The target was a bacterial DUF3788 family protein: MDERPFSDKTIQPSDEDIKRILNKSYIYYSELNILANQFKKEWHFSKSSGWMLKVHNGKKALFYLIPLNNSFIISLTLREQEKSEFISNNNLIELHNQIKNAKKYSEGFALKFEISDNESFLPLKTLIDELIVKRLQF

The starting antibody Fv, numbered sequentially along each chain, was: VH: QVQLVQSGAEVKKPGSSVKVSCKASGYSITDGTIHWVRQAPGQGLEWIGYIVAGYGITEYNQKFKDKATITADESTNTAYMELSSLRSEDTAVYYCARDIVPLHYWGQGTLVTVSS VL: DIQMTQSPSTLSASVGDRVTITCSASSSVNYVHWYQQKPGKAPKLLIYTTNNLESGVPARFSGSGSGTEFTLTISSLQPDDFATYYCHQSFLQPYTFGQGTKVEVK

This is the structural model for those sequences.
């Protein structure tokens, strides 16, 4: 899963490219992409990651998505308050240890997930849903 | 106060179409999503689809993709659902609802009756 | 498609009873939402994300569960609680509701 299928900076991935490369994992990407339509989406290229999708509503990214063969990576950072609230949120119990142990950077507490099936997607979708609610403030 | 107010009941003949409106107040429909849900007489709730009005993006339950067309008009803060090629089994109450995660706010429902 | 199955379909109860409604998903979901519906009215959100009470909903309502099994509990049934209840998943499209549980006077 280390090979970056979208490594040519001159060719941004199309949705058809994404569907073909992700294969059975495309359904999870599709759910996140639909949620992301409520936010700004930008494709970015870097030499180290290849093409990645940035999803944001202002200066701080909600998450980054890096497509792989049959899977994708989600990277995000939590603010201090978000970390504190989420480690006591019973819907996120599966992630409590990962959140508690997240490495702190200047932008916040970093979390990384590789998504390839329902088991890996379920806790991530829960985290993204909770984060959206927190940051959009009904 | 967030409110969703739907257009009034409709009686339609088989083969015709109907366009149900859902007018939002207390917020802009470009903020989030409007879902459509139906309830046939004496039956449960069935998700039809949604629109992200700010981007004009729609998704449909596969069951309804050839039946329903969801649109929105930012200038009137109103979402619409058009049902085509009406049949008697399309008789139902049709709800619009606003949500990002759960369906927090619901319209009052629009009864569409299809009869000859 | 993720099918949501509620049990029981109909429940007869008296004021003061503890009422429990179950919702089973055909595959794991991250959480469910619960709605109350009275005849001629739109559904009303009671509980979101399994266990969070919507504003203005009485504390006698609670939710629990994970994976494929979820419950709605009314600790002491009140006259206002005779209604139909629906669970709802928004984990994967198509988003689906349970078939409903009617709570009626014994």
């Amino acid at each position: 899963m280390d090979e970056r299928p979208f490594s040519d900076k001159t060719i941004q991935p199309s949705d058809e490219d994404i569907k073909r490369i992700l294969n059975k994992s495309y359904i999870y990407y599709s759910e996140l992409n639909i949620l992301a339509n409520q936010f700004k989406k930008e494709w970015h290229f870097s030499k180290s990651s290849g093409w990645m999708l940035k999803v944001h509503n202002g200066k701080k990214a909600l998450f980054y998505l890096i497509p792989l063969n049959n899977s994708f990576i989600i990277s995000l950072t939590l603010r201090e308050q978000e970390k504190s609230e989420f480690i006591s949120n019973n819907n996120l119990i599966e992630l409590h240890n990962q959140i508690k142990n997240a490495k702190k950077y200047s932008e916040g507490f970093a979390l990384k997930f590789e998504i390839s099936d329902n088991e890996s997607f379920l806790p991530l979708k829960t985290l993204i849903d909770e984060l959206i609610v927190k940051r959009l403030q009904f | 106060q967030v409110q969703l107010v739907q257009s009034g009941a409709e009686v339609k003949k088989p083969g015709s179409s109907v366009k149900v409106s859902c007018k939002a107040s207390g917020y802009s429909i470009t903020d989030g999503t409007i879902h459509w849900v139906r309830q046939a007489p004496g039956q449960g709730l069935e998700w039809i689809g949604y629109i992200v009005a700010g981007y004009g993006i729609t998704e449909y339950n596969q069951k309804f993709k050839d039946k329903a067309t969801i649109t929105a008009d930012e200038s009137t803060n109103t979402a619409y659902m058009e049902l085509s090629s009406l049949r008697s089994e399309d008789t139902a109450v049709y709800y619009c609802a606003r949500d990002i995660v759960p369906l927090h706010y619901w319209g009052q429902g629009t009864l569409v009756t299809v009869s000859s | 498609d993720i099918q949501m199955t509620q049990s029981p379909s109909t429940l007869s109860a008296s004021v003061g009873d503890r009422v429990t409604i179950t919702c089973s998903a055909s595959s794991s979901v991250n959480y469910v939402h619960w709605y109350q519906q009275k005849p001629g009215k739109a559904p009303k959100l009671l509980i979101y994300t399994t266990n969070n009470l919507e504003s203005g909903v009485p504390a006698r309502f609670s939710g629990s569960g994970s994976g494929t099994e979820f419950t709605l509990t009314i600790s002491s049934l009140q006259p206002d609680d005779f209604a139909t209840y629906y669970c709802h998943q928004s984990f994967l499209q198509p988003y689906t509701f349970g078939q409903g549980t009617k709570v009626e006077v014994k």

Every structure and binding effect described here was predicted by computation rather than measured.

The first mutant was light-chain N30->E/L92->M. N30 had touched target L122 and hydrogen-bonded to D129, while L92 lay against target Y28 and F121. Predicted affinity was far lower, and no reliable pose emerged. Glutamate may have been repelled by D129, though its effect was not separated from the methionine's.

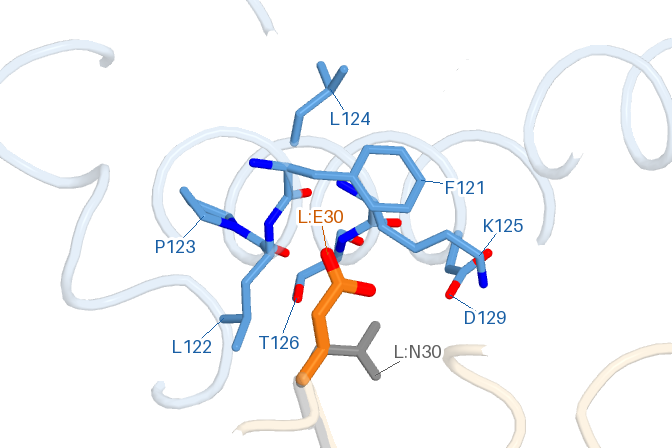
Light-chain N30->E overlaid on the starting pose, old side chain gray and new orange, with target residues including L122 and D129 in blue. Only one of the repeated predictions is pictured each time, with dashes for its possible hydrogen bonds; the discussion ignores those that don't recur across predictions.

Heavy-chain Y55->W came with light-chain L92->Y. Y55 had rested on target N37, and L92 on target Y28 and F121. This mutant was predicted to bind far worse and could not be placed with confidence. Both replacements were larger, so crowding was a possible cause.

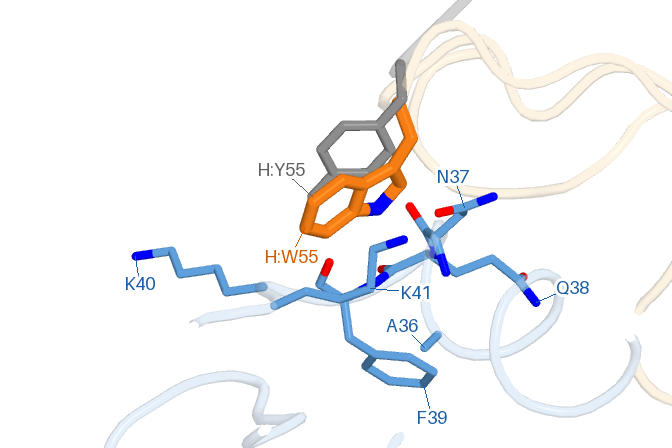
Heavy-chain Y55->W overlaid on the starting pose, near target N37 and K41.

Light-chain Y31->S/F91->D replaced two aromatic rings: Y31 had met target N91, T126 and D129, and F91 had met target F121, L122 and K125. The change was computed to be strongly unfavorable, leaving the pose uncertain. The small polar replacements probably gave up packing, and burying aspartate against hydrophobic residues would have been costly.

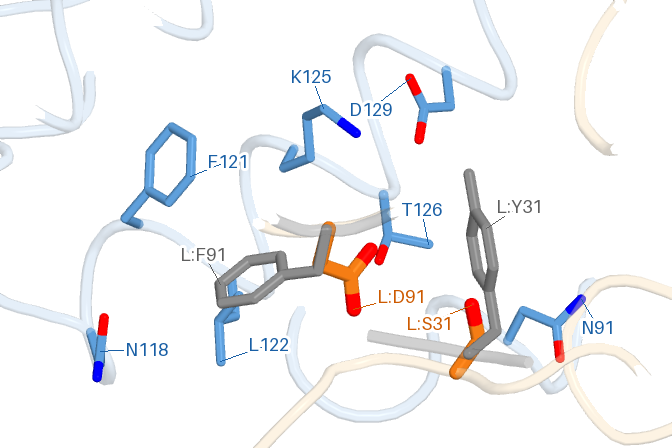
Light-chain Y31->S/F91->D with target N91, F121, L122 and D129.

Light-chain N30->F/L92->F put phenylalanines where N30 had engaged target L122 and D129, and L92 target Y28 and F121. The modelled interface deteriorated sharply, with no dependable arrangement left. Phenylalanine could not supply the asparagine's side-chain hydrogen bond, and either ring may have been too bulky.

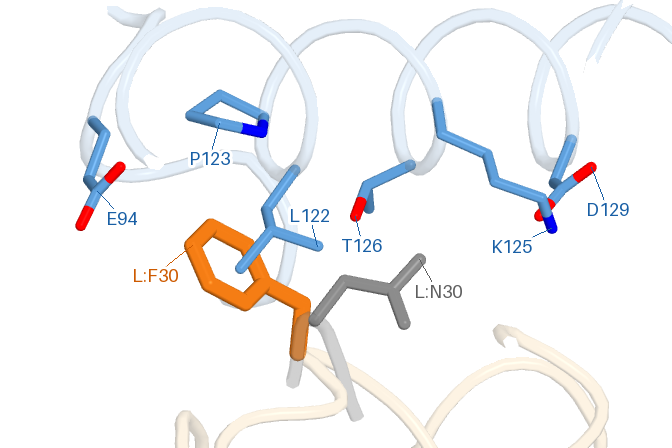
Light-chain N30->F with target L122, T126 and D129.

Next came light-chain Y31->H/Q93->F. Y31 had lain against target N91, T126 and D129, and Q93 had made a backbone hydrogen bond to target E31. Predicted binding was much worse. Without a trustworthy pose the cause stayed unclear, although histidine may have covered its patch less well.

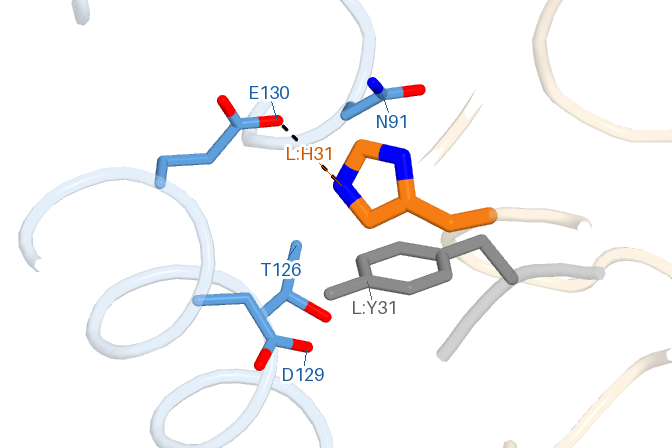
Light-chain Y31->H with target N91, T126, D129 and E130.

Light-chain Q93->K/Y95->D changed two residues that had hydrogen-bonded to target E31, the first by a backbone bond. Predicted affinity was lower, so the starting design remained the running best. Neither new residue held a lasting contact, and the antibody shifted, gaining some contacts but losing hydrogen bonds to target D129 and K125. Aspartate plausibly made a poor neighbor for the acidic E31.

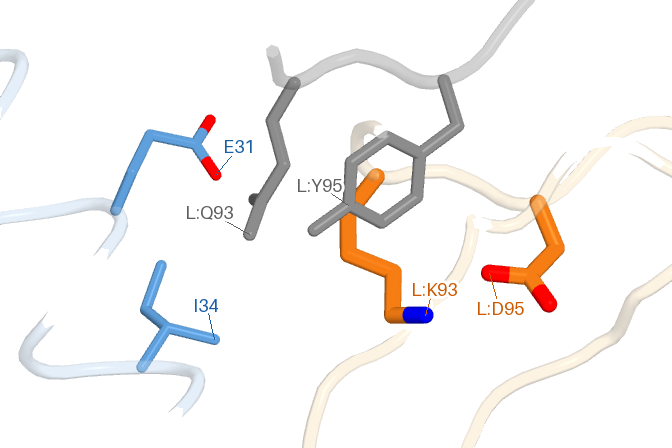
Light-chain Q93->K/Y95->D with target E31 and I34.

In heavy-chain Y50->F/I57->T, the old Y50 had touched target I34, while I57 had no consistent partner. The pair was computed to be favorable and became the running best. F50 still touched I34, T57 stayed free of the target, and heavy-chain Y55 gained a contact with target K41. The loop may have settled differently, but neither mutation could be credited alone.

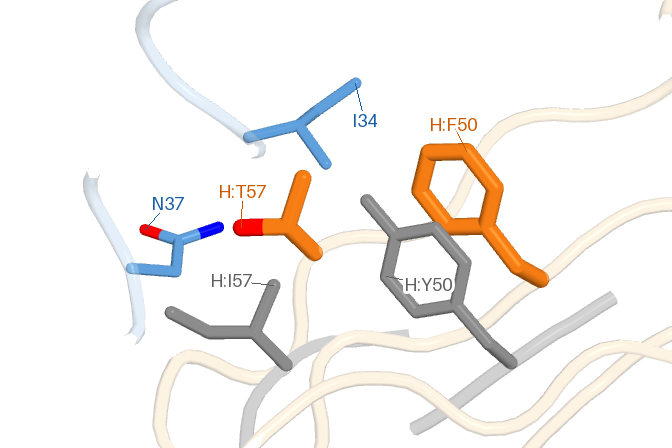
Heavy-chain Y50->F/I57->T with target I34 and N37.

Heavy-chain F50->I was paired with light-chain L92->K. F50 had covered target I34, and L92 had nestled against target I27, Y28 and F121. Predicted affinity fell far below that of the running best, and no convincing pose was found. A charge in that hydrophobic patch, the loss of the ring over I34, or both could have been responsible.

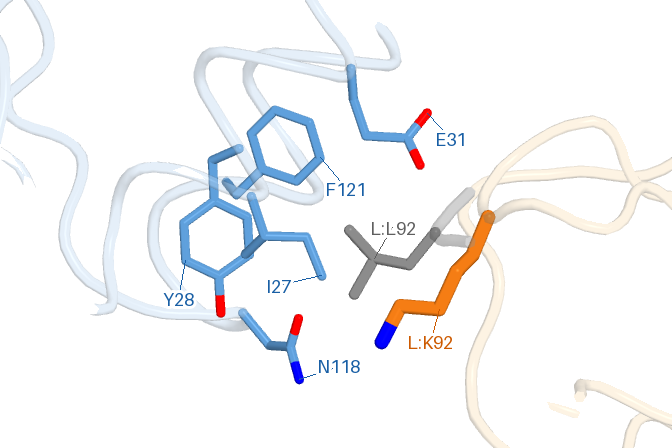
Light-chain L92->K with target I27, Y28 and F121.

Heavy-chain T30->S and light-chain P94->K altered residues with no stable target contacts. The mutant was predicted to bind worse. Neither replacement engaged the target, but the light chain lost contacts with target K125 and D129 while gaining some with E31. Removing the rigid proline may have reshaped the loop carrying light-chain S90 and F91.

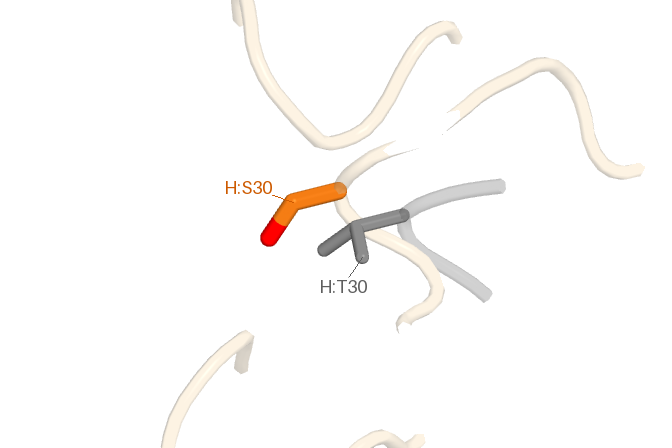
Heavy-chain T30->S, with no target residue close enough to draw.

In light-chain T49->S/F91->L, T49 had only grazed target N91, whereas F91 had pressed against target F121, L122 and K125. The modelled interface deteriorated. Both new residues kept those partners, but losses elsewhere included light-chain N30's hydrogen bond to target D129 and light-chain L92's contact with target F121. Leucine perhaps supported its neighbors less well than the broad ring had.

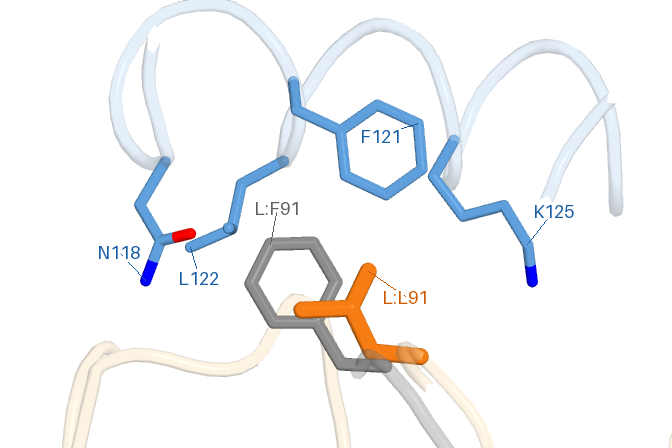
Light-chain F91->L with target F121, L122 and K125.

Light-chain Y31->L/N52->K followed. In the running best, Y31 touched target N91, T126 and D129 and hydrogen-bonded to E130 and the T126 backbone; N52 just brushed target N91. Predicted affinity was higher, and both mutations were carried forward. L31 kept the packing without the hydrogen bonds. K52 formed a salt bridge with target E130 and, along with light-chain Y48, contacted target V133. The new charge pair plausibly outweighed the lost bonds, though neither mutation was tested alone.

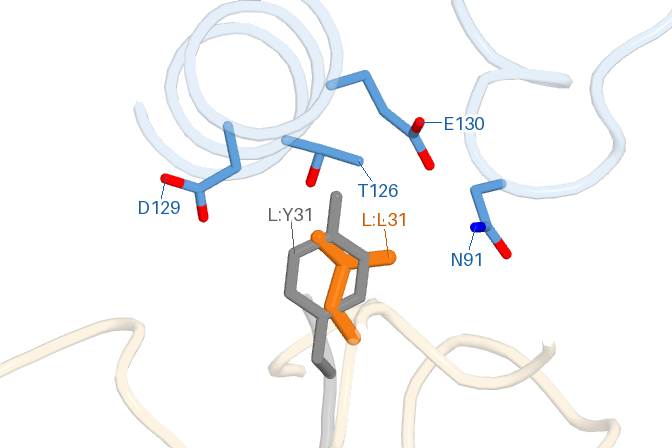
Light-chain Y31->L with target N91, T126, D129 and E130.

Heavy-chain E59->Y came with light-chain L92->N. E59 had scarcely reached target S30, while L92 sat against target Y28 and F121. Predicted binding was about the same, and the running best stayed. Y59 touched target I34 and hydrogen-bonded to N37, but N92 only skimmed target E31, N118 and F121. A gain on one chain may have offset a loss on the other.

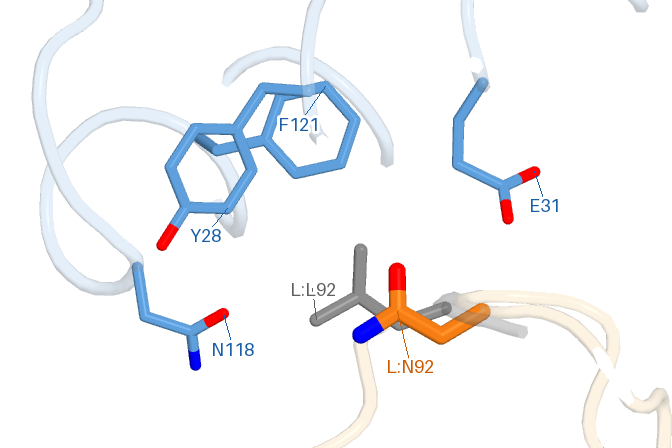
Light-chain L92->N with target Y28, E31, N118 and F121.

The heavy-chain reversion F50->Y was combined with light-chain S90->Y. F50 had rested on target I34, and S90 had made a backbone hydrogen bond to target K125. The pair was computed to be roughly neutral and was not kept. Both interactions survived, and light-chain Q93 added a hydrogen bond to target E31. Either ring apparently suited I34, and the backbone bond seemed not to need serine.

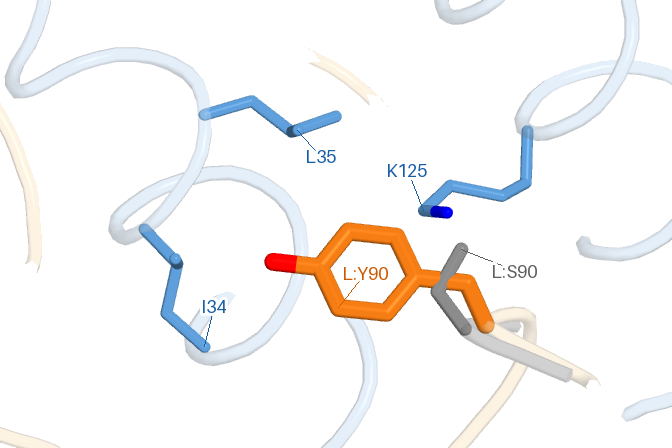
Light-chain S90->Y with target I34, L35 and K125.

Heavy-chain F50->Y/Y55->R repeated the reversion beside target I34 and replaced the tyrosine resting on target N37. This mutant was predicted to bind better and became the running best. Y50 kept its I34 contact, while R55 sat near the like-charged target K41, which did not explain the gain. Elsewhere, heavy-chain E59 hydrogen-bonded to target S30, and heavy-chain V101 and P102 met target L35 and F138, respectively. The benefit may therefore have come from a subtle reseating of the heavy chain.

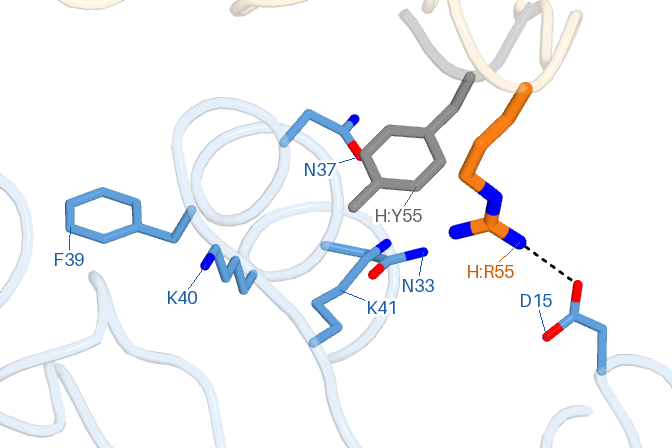
Heavy-chain Y55->R with target N33, N37 and K41.

The best design overall carried heavy-chain Y55->R/I57->T and light-chain Y31->L/N52->K. It was predicted to bind far better than the start, with a confidently modelled interface.

Its sequence was: VH: QVQLVQSGAEVKKPGSSVKVSCKASGYSITDGTIHWVRQAPGQGLEWIGYIVAGRGTTEYNQKFKDKATITADESTNTAYMELSSLRSEDTAVYYCARDIVPLHYWGQGTLVTVSS VL: DIQMTQSPSTLSASVGDRVTITCSASSSVNLVHWYQQKPGKAPKLLIYTTNKLESGVPARFSGSGSGTEFTLTISSLQPDDFATYYCHQSFLQPYTFGQGTKVEVK

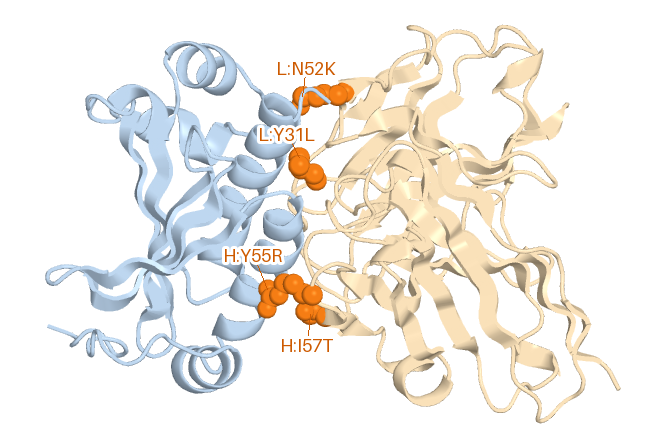
The whole final complex, target pale blue and antibody pale orange, with side chains that differ from the start as orange spheres.

For this target, the predictions favored hydrophobic light-chain packing: F91 and L92 against target Y28, F121 and L122, and L31 against target N91, T126 and D129. They also favored polar partners for the target's acids, with light-chain N30 bonding to D129, Q93 and Y95 to E31, and a positive K52 pairing with E130. On the heavy chain, they favored an aromatic residue at position 50 over target I34, with nonpolar V101 and P102 against target L35 and F138. Heavy-chain R55 and T57 belonged to favorable pairs but had no clear direct role.

Because the mutations came in pairs, the warnings were tentative. On the light chain, the predictions argued against acids at 30, 91 or 95, a ring at 30, a ring or lysine at 92, and giving up the ring at 91 or the proline at 94.